Antibody Fv design against an ABM domain-containing protein

The target was an ABM domain-containing protein from a Marinimicrobia bacterium.

Target sequence: MSCIVIADFFVKPGGSEEFMEWANNDIFPGTRDYEGNVSIEAYVNQDDENQITFYEEWESRKHHEVYLEFRGTDGTMDYIEKMSENPPNIRYFDK

Starting Fv, numbered sequentially along each chain: VH: EVKLVESGGGLVQPGGSLRLACATSGFKLGFYYMSWVRQPPGKALEWLGFIRNTREGSTTEYSASVKGRFTISRDNSQSSLYLQMNTLRAEDSATYYCARSRLFSGEKLHYWGQGTLVTVSA VL: DIVMTQSPSSLAVSAGEKVTMNCKSSQSLFNSNRGINFLAWYQQKPGQSPKLLIYWASNRASGVPDRFTGSGSGTDFALTISSVQAEDLAVYYCKQEYGLQTFGGGTKLEIK

Folding the sequences together gives this model.
């Protein structure tokens, strides 16, 4: 069934504007075209400017997990790792 | 670019201890689940355990065959993963591999080192 | 522990032939929350470290040729090589990743 995905990113101090621009311009168009994506948006935490959250909806958790493996092959995860102070966190919810 | 190199293998007596190291490069060690796997000469692969990423507290899980005797740890500042092996037995003789799993979970051992040989013999 | 049983233990075929090897688990490897069968296939060529071929039962790892196909669900899984090549000489291991991970005993593939 439909799945809500919440991914939290903990970017290096001073990096959130760049990360948001990269996500919205370079990544999300491809994400929205990927099999099973319903929606994706990114938000900066008002209480911690270095925390960015992706709020996503996918047709299933498996669709998202397959998509993540694709992103591991195109350099996206390497970029996230370089920009991050701490490992990202992903949680999956029923819709 | 992702590279894993095991070291510290050798000859050890039954009941002894040995510490293996896995030097990593090309990624942030603390971001990923890391596994140890062994293979006795001429026999099948055996998964030994993993350590979770730092956000999950670097907690560990072990196979029943080594739980209580082996300890997985790492030093993220030195990009080094460790396997502390205590109370060694003849059946622990094997080539020991480190492997990198996914950032978010412990499956999919995509990157492997070349292995280091441990021989437990009186 | 989840027991993994592979068959056959060994086989020999001519280059160009189709090969199917089987893997059975003592319990279902399907995780309903993730929608995934936690079964992987690893290839180990003589003198080399293992190499991931298939994850989540049917997903090819990066760089793995199309001739390798993983299939199955629940407790019964198969690896098929549609046209075997000389470089496919290896031992093939299935591994469940549902619980505390366990490998099967391996299937040794030889090329006549």
């Amino acid at each position: 069934m439909s799945c809500i995905v919440i991914a939290d990113f903990f970017v290096k101090p001073g990096g959130s504007e760049e990360f948001m621009e990269w996500a919205n311009n370079d990544i999300f168009p491809g994400t929205r075209d990927y099999e099973g994506n319903v929606s994706i948006e990114a938000y900066v935490n008002q209480d911690d400017e270095n925390q960015i959250t992706f709020y996503e909806e996918w047709e299933s958790r498996k669709h998202h997990e397959v998509y993540l493996e694709f992103r591991g092959t195109d350099g996206t995860m390497d970029y996230i790792e370089k920009m991050s102070e701490n490992p990202p966190n992903i949680r999956y919810f029923d819709k | 670019e992702v590279k894993l190199v095991e070291s510290g293998g050798g000859l050890v007596q039954p009941g002894g201890s040995l510490r293996l190291a896995c030097a990593t490069s090309g990624f942030k060690l603390g971001f990923y689940y890391m596994s140890w796997v062994r293979q006795p000469p001429g026999k099948a692969l055996e998964w030994l355990g993993f350590i979770r990423n730092t956000r999950e507290g670097s907690t560990t899980e072990y196979s029943a065959s080594v739980k209580g005797r082996f300890t997985i740890s790492r030093d993220n500042s030195q990009s080094s993963l460790y396997l502390q092996m205590n109370t060694l037995r003849a059946e622990d003789s094997a080539t020991y591999y480190c492997a990198r799993s996914r950032l978010f979970s412990g499956e999919k051992l995509h990157y492997w080192g070349q292995g280091t040989l441990v021989t437990v013999s009186a | 522990d989840i027991v993994m049983t592979q068959s056959p233990s060994s086989l020999a075929v001519s280059a160009g032939e189709k090969v199917t090897m089987n893997c059975k688990s003592s319990q279902s490897l399907f995780n309903s929350n993730r929608g995934i069968n936690f079964l992987a296939w690893y290839q180990q060529k003589p003198g080399q470290s293992p190499k991931l071929l298939i994850y989540w039962a049917s997903n090819r790892a990066s760089g793995v040729p199309d001739r390798f196909t993983g299939s199955g669900s629940g407790t019964d899984f198969a690896l098929t090589i549609s046209s075997v090549q000389a470089e496919d000489l290896a031992v093939y291991y299935c591994k469940q990743e549902y619980g505390l991970q366990t490998f099967g005993g391996g299937t040794k593939l030889e090329i006549k």

All structures and binding outcomes here were computed, and none was checked by experiment.

Round 1 combined VH G30V/R55Y with VL N33E, and predicted binding was much weaker than for the starting design. VH R55, in CDR-H2, had rested against target F10, P87 and N89, while VH G30 and VL N33 had only grazed target P87 and R61, respectively. The variant could not be placed reliably on the target, leaving the cause unclear.

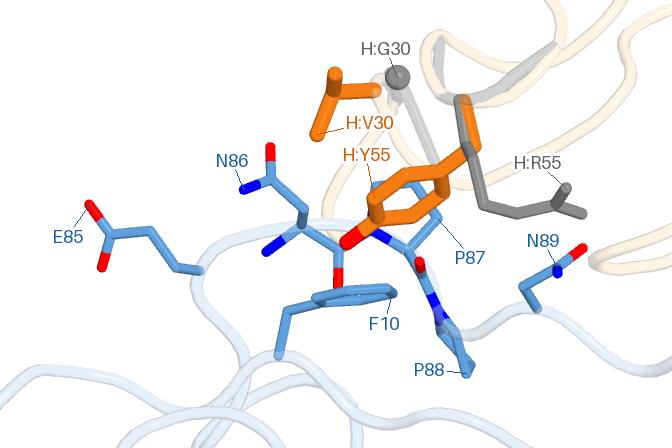
VH R55Y/G30V overlaid on the starting pose near target F10, P87 and N89, with old side chains gray, new ones orange and target residues blue. Throughout, dashed lines are the polar contacts of just the one model drawn; the text follows the consensus of the predictions, so the two can differ.

Round 2, VH F27Y/F31M with VL G35A, was predicted to be very harmful. VH F31, in CDR-H1, had covered target E81, S84 and N86 through P88, whereas the other two positions made only glancing contact. Losing that broad aromatic surface may have mattered, but there was again no dependable pose to examine.

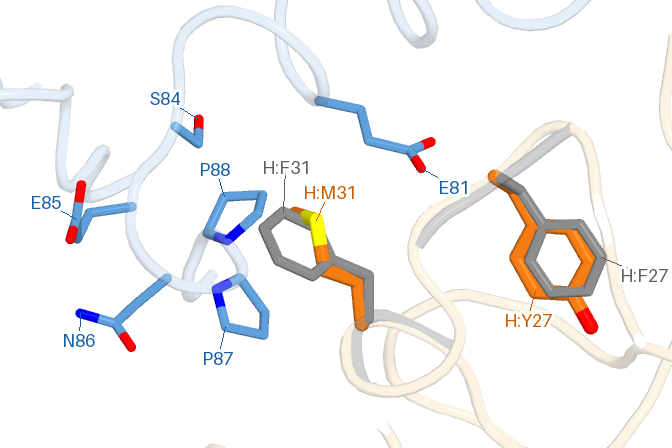
VH F31M/F27Y overlaid on the starting pose beside target E81 and S84 through P88.

In round 3, VH R55Q alone was predicted to improve binding and became the running best. The glutamine gave up arginine's packing on target F10 and N89, stayed against P87 and hydrogen-bonded to its backbone. A shorter, neutral amide may suit this loop's exposed carbonyl. CDR-H3 contacts also shifted: VH L103 gained target L68 and E69, while VH R102 lost its salt bridges to target E65 and E69.

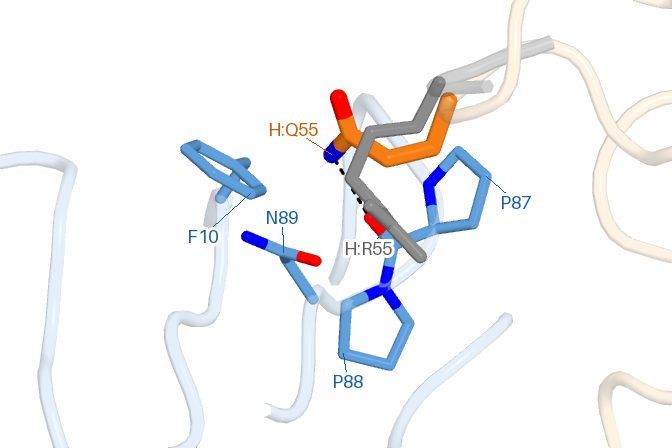
VH R55Q with target F10, P87, P88 and N89.

Round 4 tried VH G30A with VL I36P/S62T, and predicted binding was weaker. VL I36, in CDR-L1, had packed against target K62, but proline only brushed K62 and E65. The other two positions remained marginal contacts. Reduced packing or a stiffer loop could explain the loss, although the proline was not tested alone.

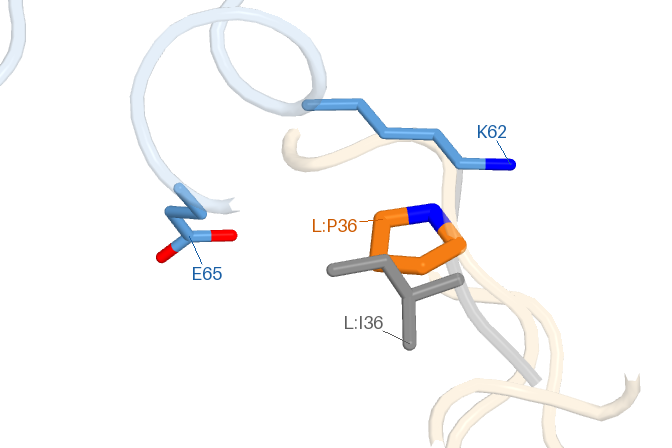
VL I36P with target K62 and E65.

VL G35D, in round 5, was predicted to be helpful and joined the running best. Glycine at this CDR-L1 position had hardly reached target K62. The aspartate packed against that lysine and made a backbone hydrogen bond to it. A negative charge probably suits the basic R61 and K62 end of this target helix, though no salt bridge appeared.

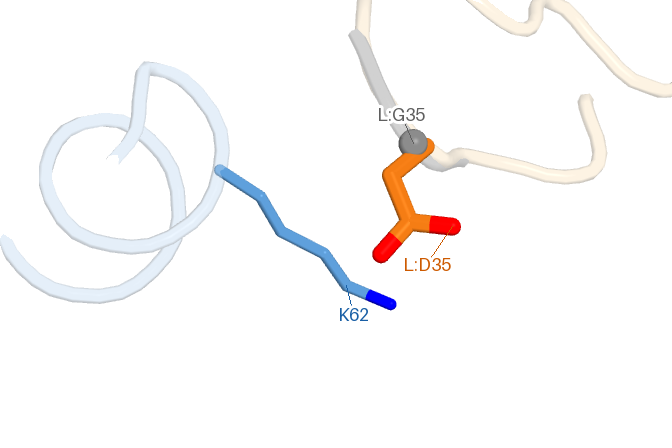
VL G35D with target K62.

Round 6 introduced VH G30A/Y32M/R102V, which was predicted to impair binding severely. VH Y32 had both packed on and hydrogen-bonded to target E81, and methionine did neither. In the running best, VH R102 had regained its salt bridge to target E69 and hydrogen-bonded to the G72 backbone, whereas valine only packed against G72 and T73. VH A30 made no lasting contact. The lost polar bonds were a plausible cost, but the replacements could not be separated.

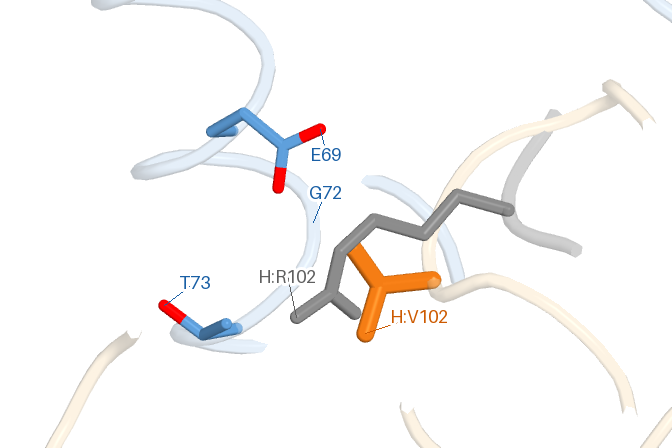
VH R102V with target E69, G72 and T73.

With VH E56D/R102L/G106E in round 7, predicted binding was stronger, and all three were carried into the running best. VH L102 kept the packing on target G72 without arginine's polar bonds, so those were evidently dispensable here. VH D56 stayed clear of the target, and VH E106 sat near target E69, normally an unfavorable pairing of charges. VH F104 gained packing on target I80 and E81, and VL S62 on target T73. Better seating of CDR-H3 may have been the benefit, with no one replacement shown to be responsible.

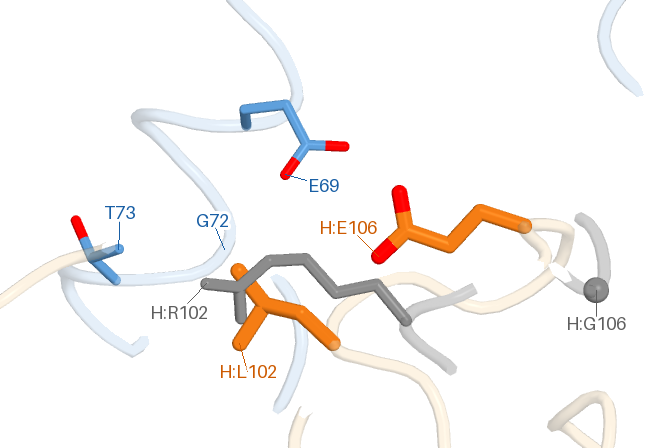
VH R102L/G106E with target E69, G72 and T73.

Round 8 tested VH N53I, and predicted binding was far weaker. The CDR-H2 asparagine had packed on target P87, which isoleucine scarcely reached. VH F31 lost target E85 and VH L103 lost target L68 and E69, despite gains elsewhere. A branched hydrophobic side chain seemed to fit poorly where the small amide had been.

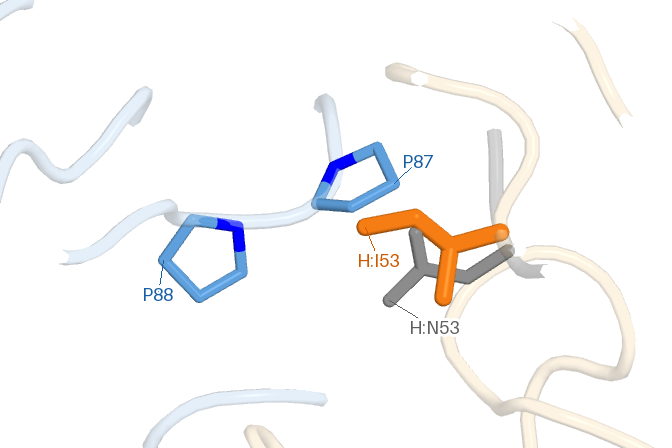
VH N53I with target P87 and P88.

VH N53K followed in round 9 and was predicted to be very harmful. Lysine left target P87 and only skimmed P88, while VH Q55 lost its packing on target N89 and VH L103 lost target L68. Since hydrophobic and charged replacements both gave up the P87 packing, asparagine's compact, neutral shape probably mattered.

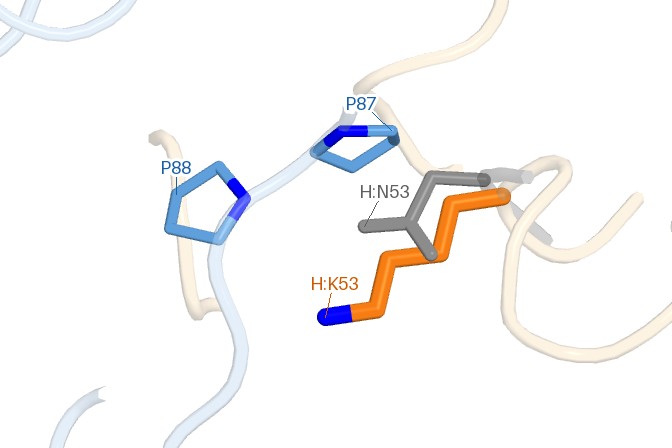
VH N53K with target P87 and P88.

In round 10, VH F104P was predicted to impair binding greatly. The CDR-H3 phenylalanine had spanned target M77, I80, E81 and P88, a mostly nonpolar patch between helix and loop. Proline touched target L68 and I90 instead, and VH L103 lost target L68 and E69. The small ring probably could not fill the same space and may have reshaped CDR-H3.

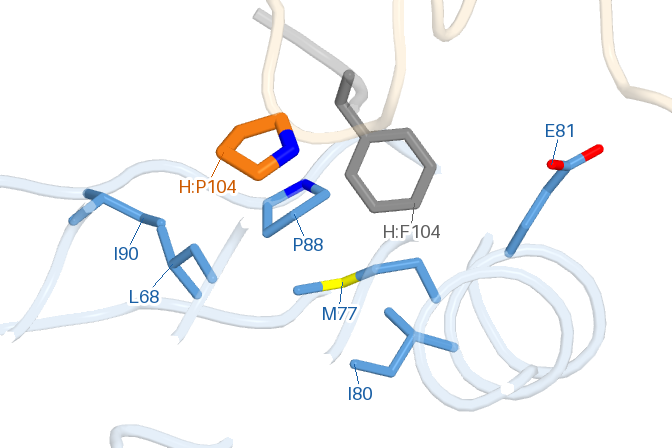
VH F104P with target L68, M77, I80, E81, P88 and I90.

Round 11 paired VH Y32F with VL D35N/Y55E, giving much weaker predicted binding. VH F32 still packed on target E81 but lacked the hydroxyl to hydrogen-bond to it. VL N35 lost the hydrogen bond and most of the contact with target K62. In the framework, VL E55 kept tyrosine's contact with target E69 but brought two negative charges together. Any of these could have contributed.

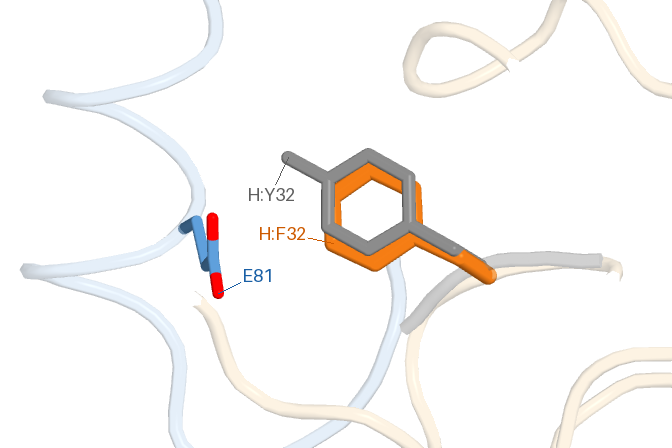
VH Y32F with target E81.

VL D35E, in round 12, was predicted to be harmless but no real gain, so aspartate stayed. Glutamate preserved the backbone hydrogen bond to target K62 without the packing. That bond or the negative charge therefore seemed more important than side-chain length.

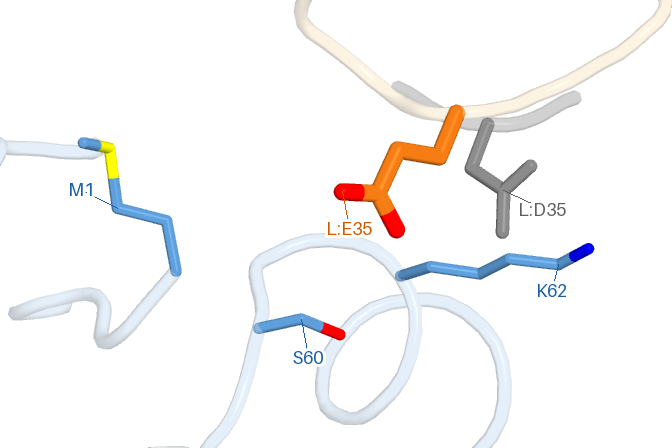
VL D35E with target M1, S60 and K62.

For VH Q55R/L102G/K108L in round 13, predicted binding was far weaker. VH G102 lost contact with target G72, and VH L108 replaced lysine's salt bridge to target E69 with packing alone. The restored VH R55 added target F10 and a hydrogen bond to the P87 backbone, which glutamine no longer made in the running best. That bond alone was thus unlikely to explain glutamine's earlier advantage. The CDR-H3 losses may have added to the cost of restoring arginine.

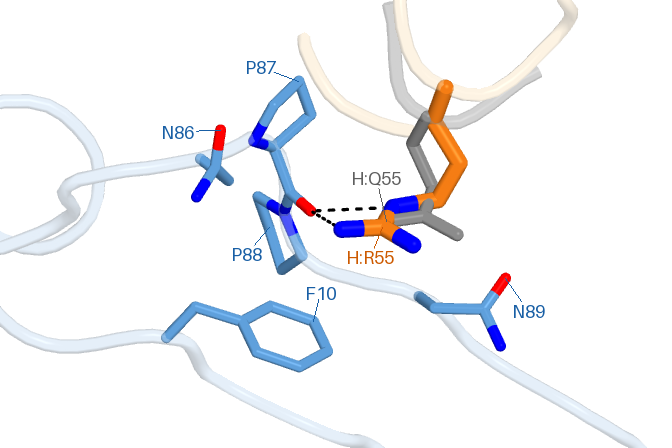
VH Q55R with target F10 and N86 through N89.

Round 14, VH L102V/L103F with VL S62G, was predicted to be strongly harmful. VH V102 still packed on target G72. VH F103 kept target L68 and M77 but exchanged E69 for I90, and VL G62, in CDR-L2, lost target T73. The larger ring may have fitted less well than leucine, but these modest contact changes did not clearly explain so large a loss.

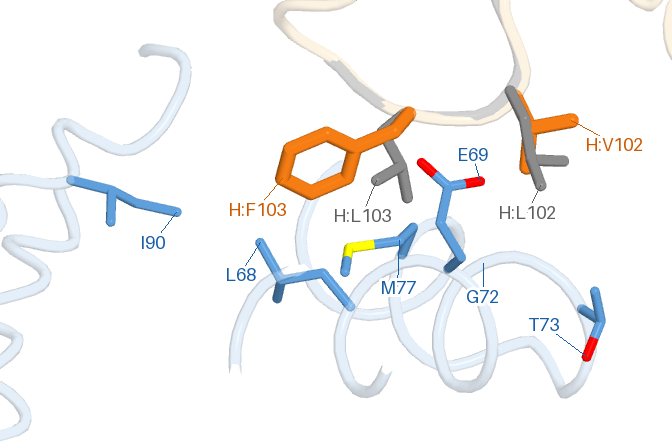
VH L103F/L102V with target L68, E69, G72, T73, M77 and I90.

In round 15, VH F104E was predicted to impair binding sharply. Glutamate kept target P88 and reached I90 but lost M77, I80 and E81, and VH L103 again left target L68 and E69. A carboxylate is costly to bury in a nonpolar patch. Together with the proline result, this suggested a need for a large hydrophobic side chain.

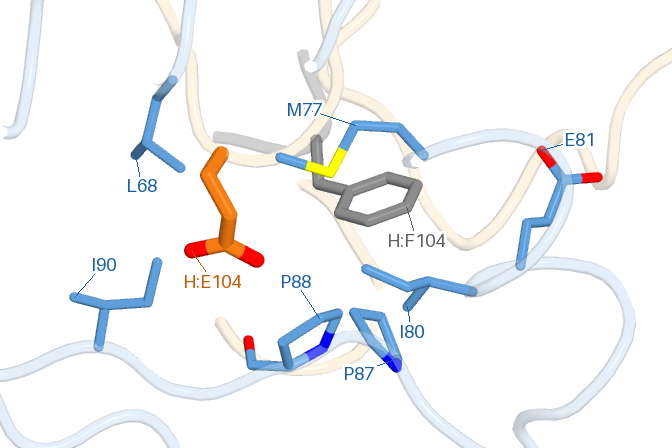
VH F104E with target L68, M77, I80, E81, P88 and I90.

The best design overall came from round 7 and carried VH R55Q/E56D/R102L/G106E and VL G35D. Its predicted binding was much stronger than at the start, and its interface was modelled with confidence.

Final sequence: VH: EVKLVESGGGLVQPGGSLRLACATSGFKLGFYYMSWVRQPPGKALEWLGFIRNTQDGSTTEYSASVKGRFTISRDNSQSSLYLQMNTLRAEDSATYYCARSLLFSEEKLHYWGQGTLVTVSA VL: DIVMTQSPSSLAVSAGEKVTMNCKSSQSLFNSNRDINFLAWYQQKPGQSPKLLIYWASNRASGVPDRFTGSGSGTDFALTISSVQAEDLAVYYCKQEYGLQTFGGGTKLEIK

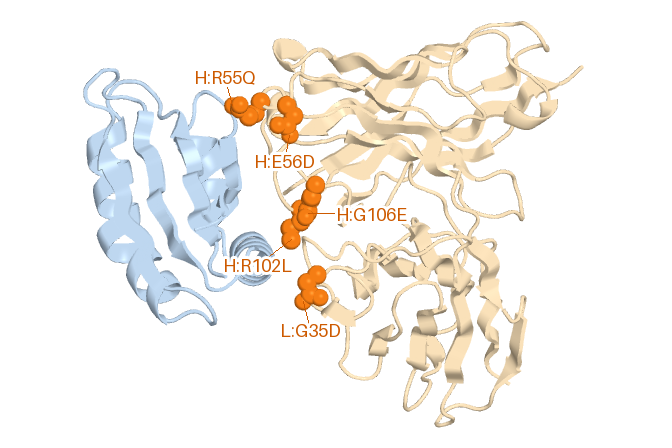
The final complex, with the target pale blue, the binder pale orange and side chains that differ from the start as orange spheres.

The predictions favored a hydrophobic CDR-H3 center, with VH F104 on target M77, I80, E81 and P88, and VH L103 on target L68, E69 and M77. Near target P87 they favored neutral amides at VH 53 and 55, and beside target K62 an acidic residue at VL 35. Single replacements supported VH 53, 55 and 104 and VL 35 most directly.

The favored design also held target E81 with VH K28, F31 and Y32, target G72 with VH L102, and target E69 with a salt bridge from VH K108 and packing from VL Y55 and W56. These positions were untested or changed only in combination. The predictions argued against proline or glutamate at VH 104, isoleucine or lysine at VH 53, and arginine at VH 55. Less certainly, they discouraged removing the VH Y32 hydroxyl, the VH K108 charge or the VL I36 packing.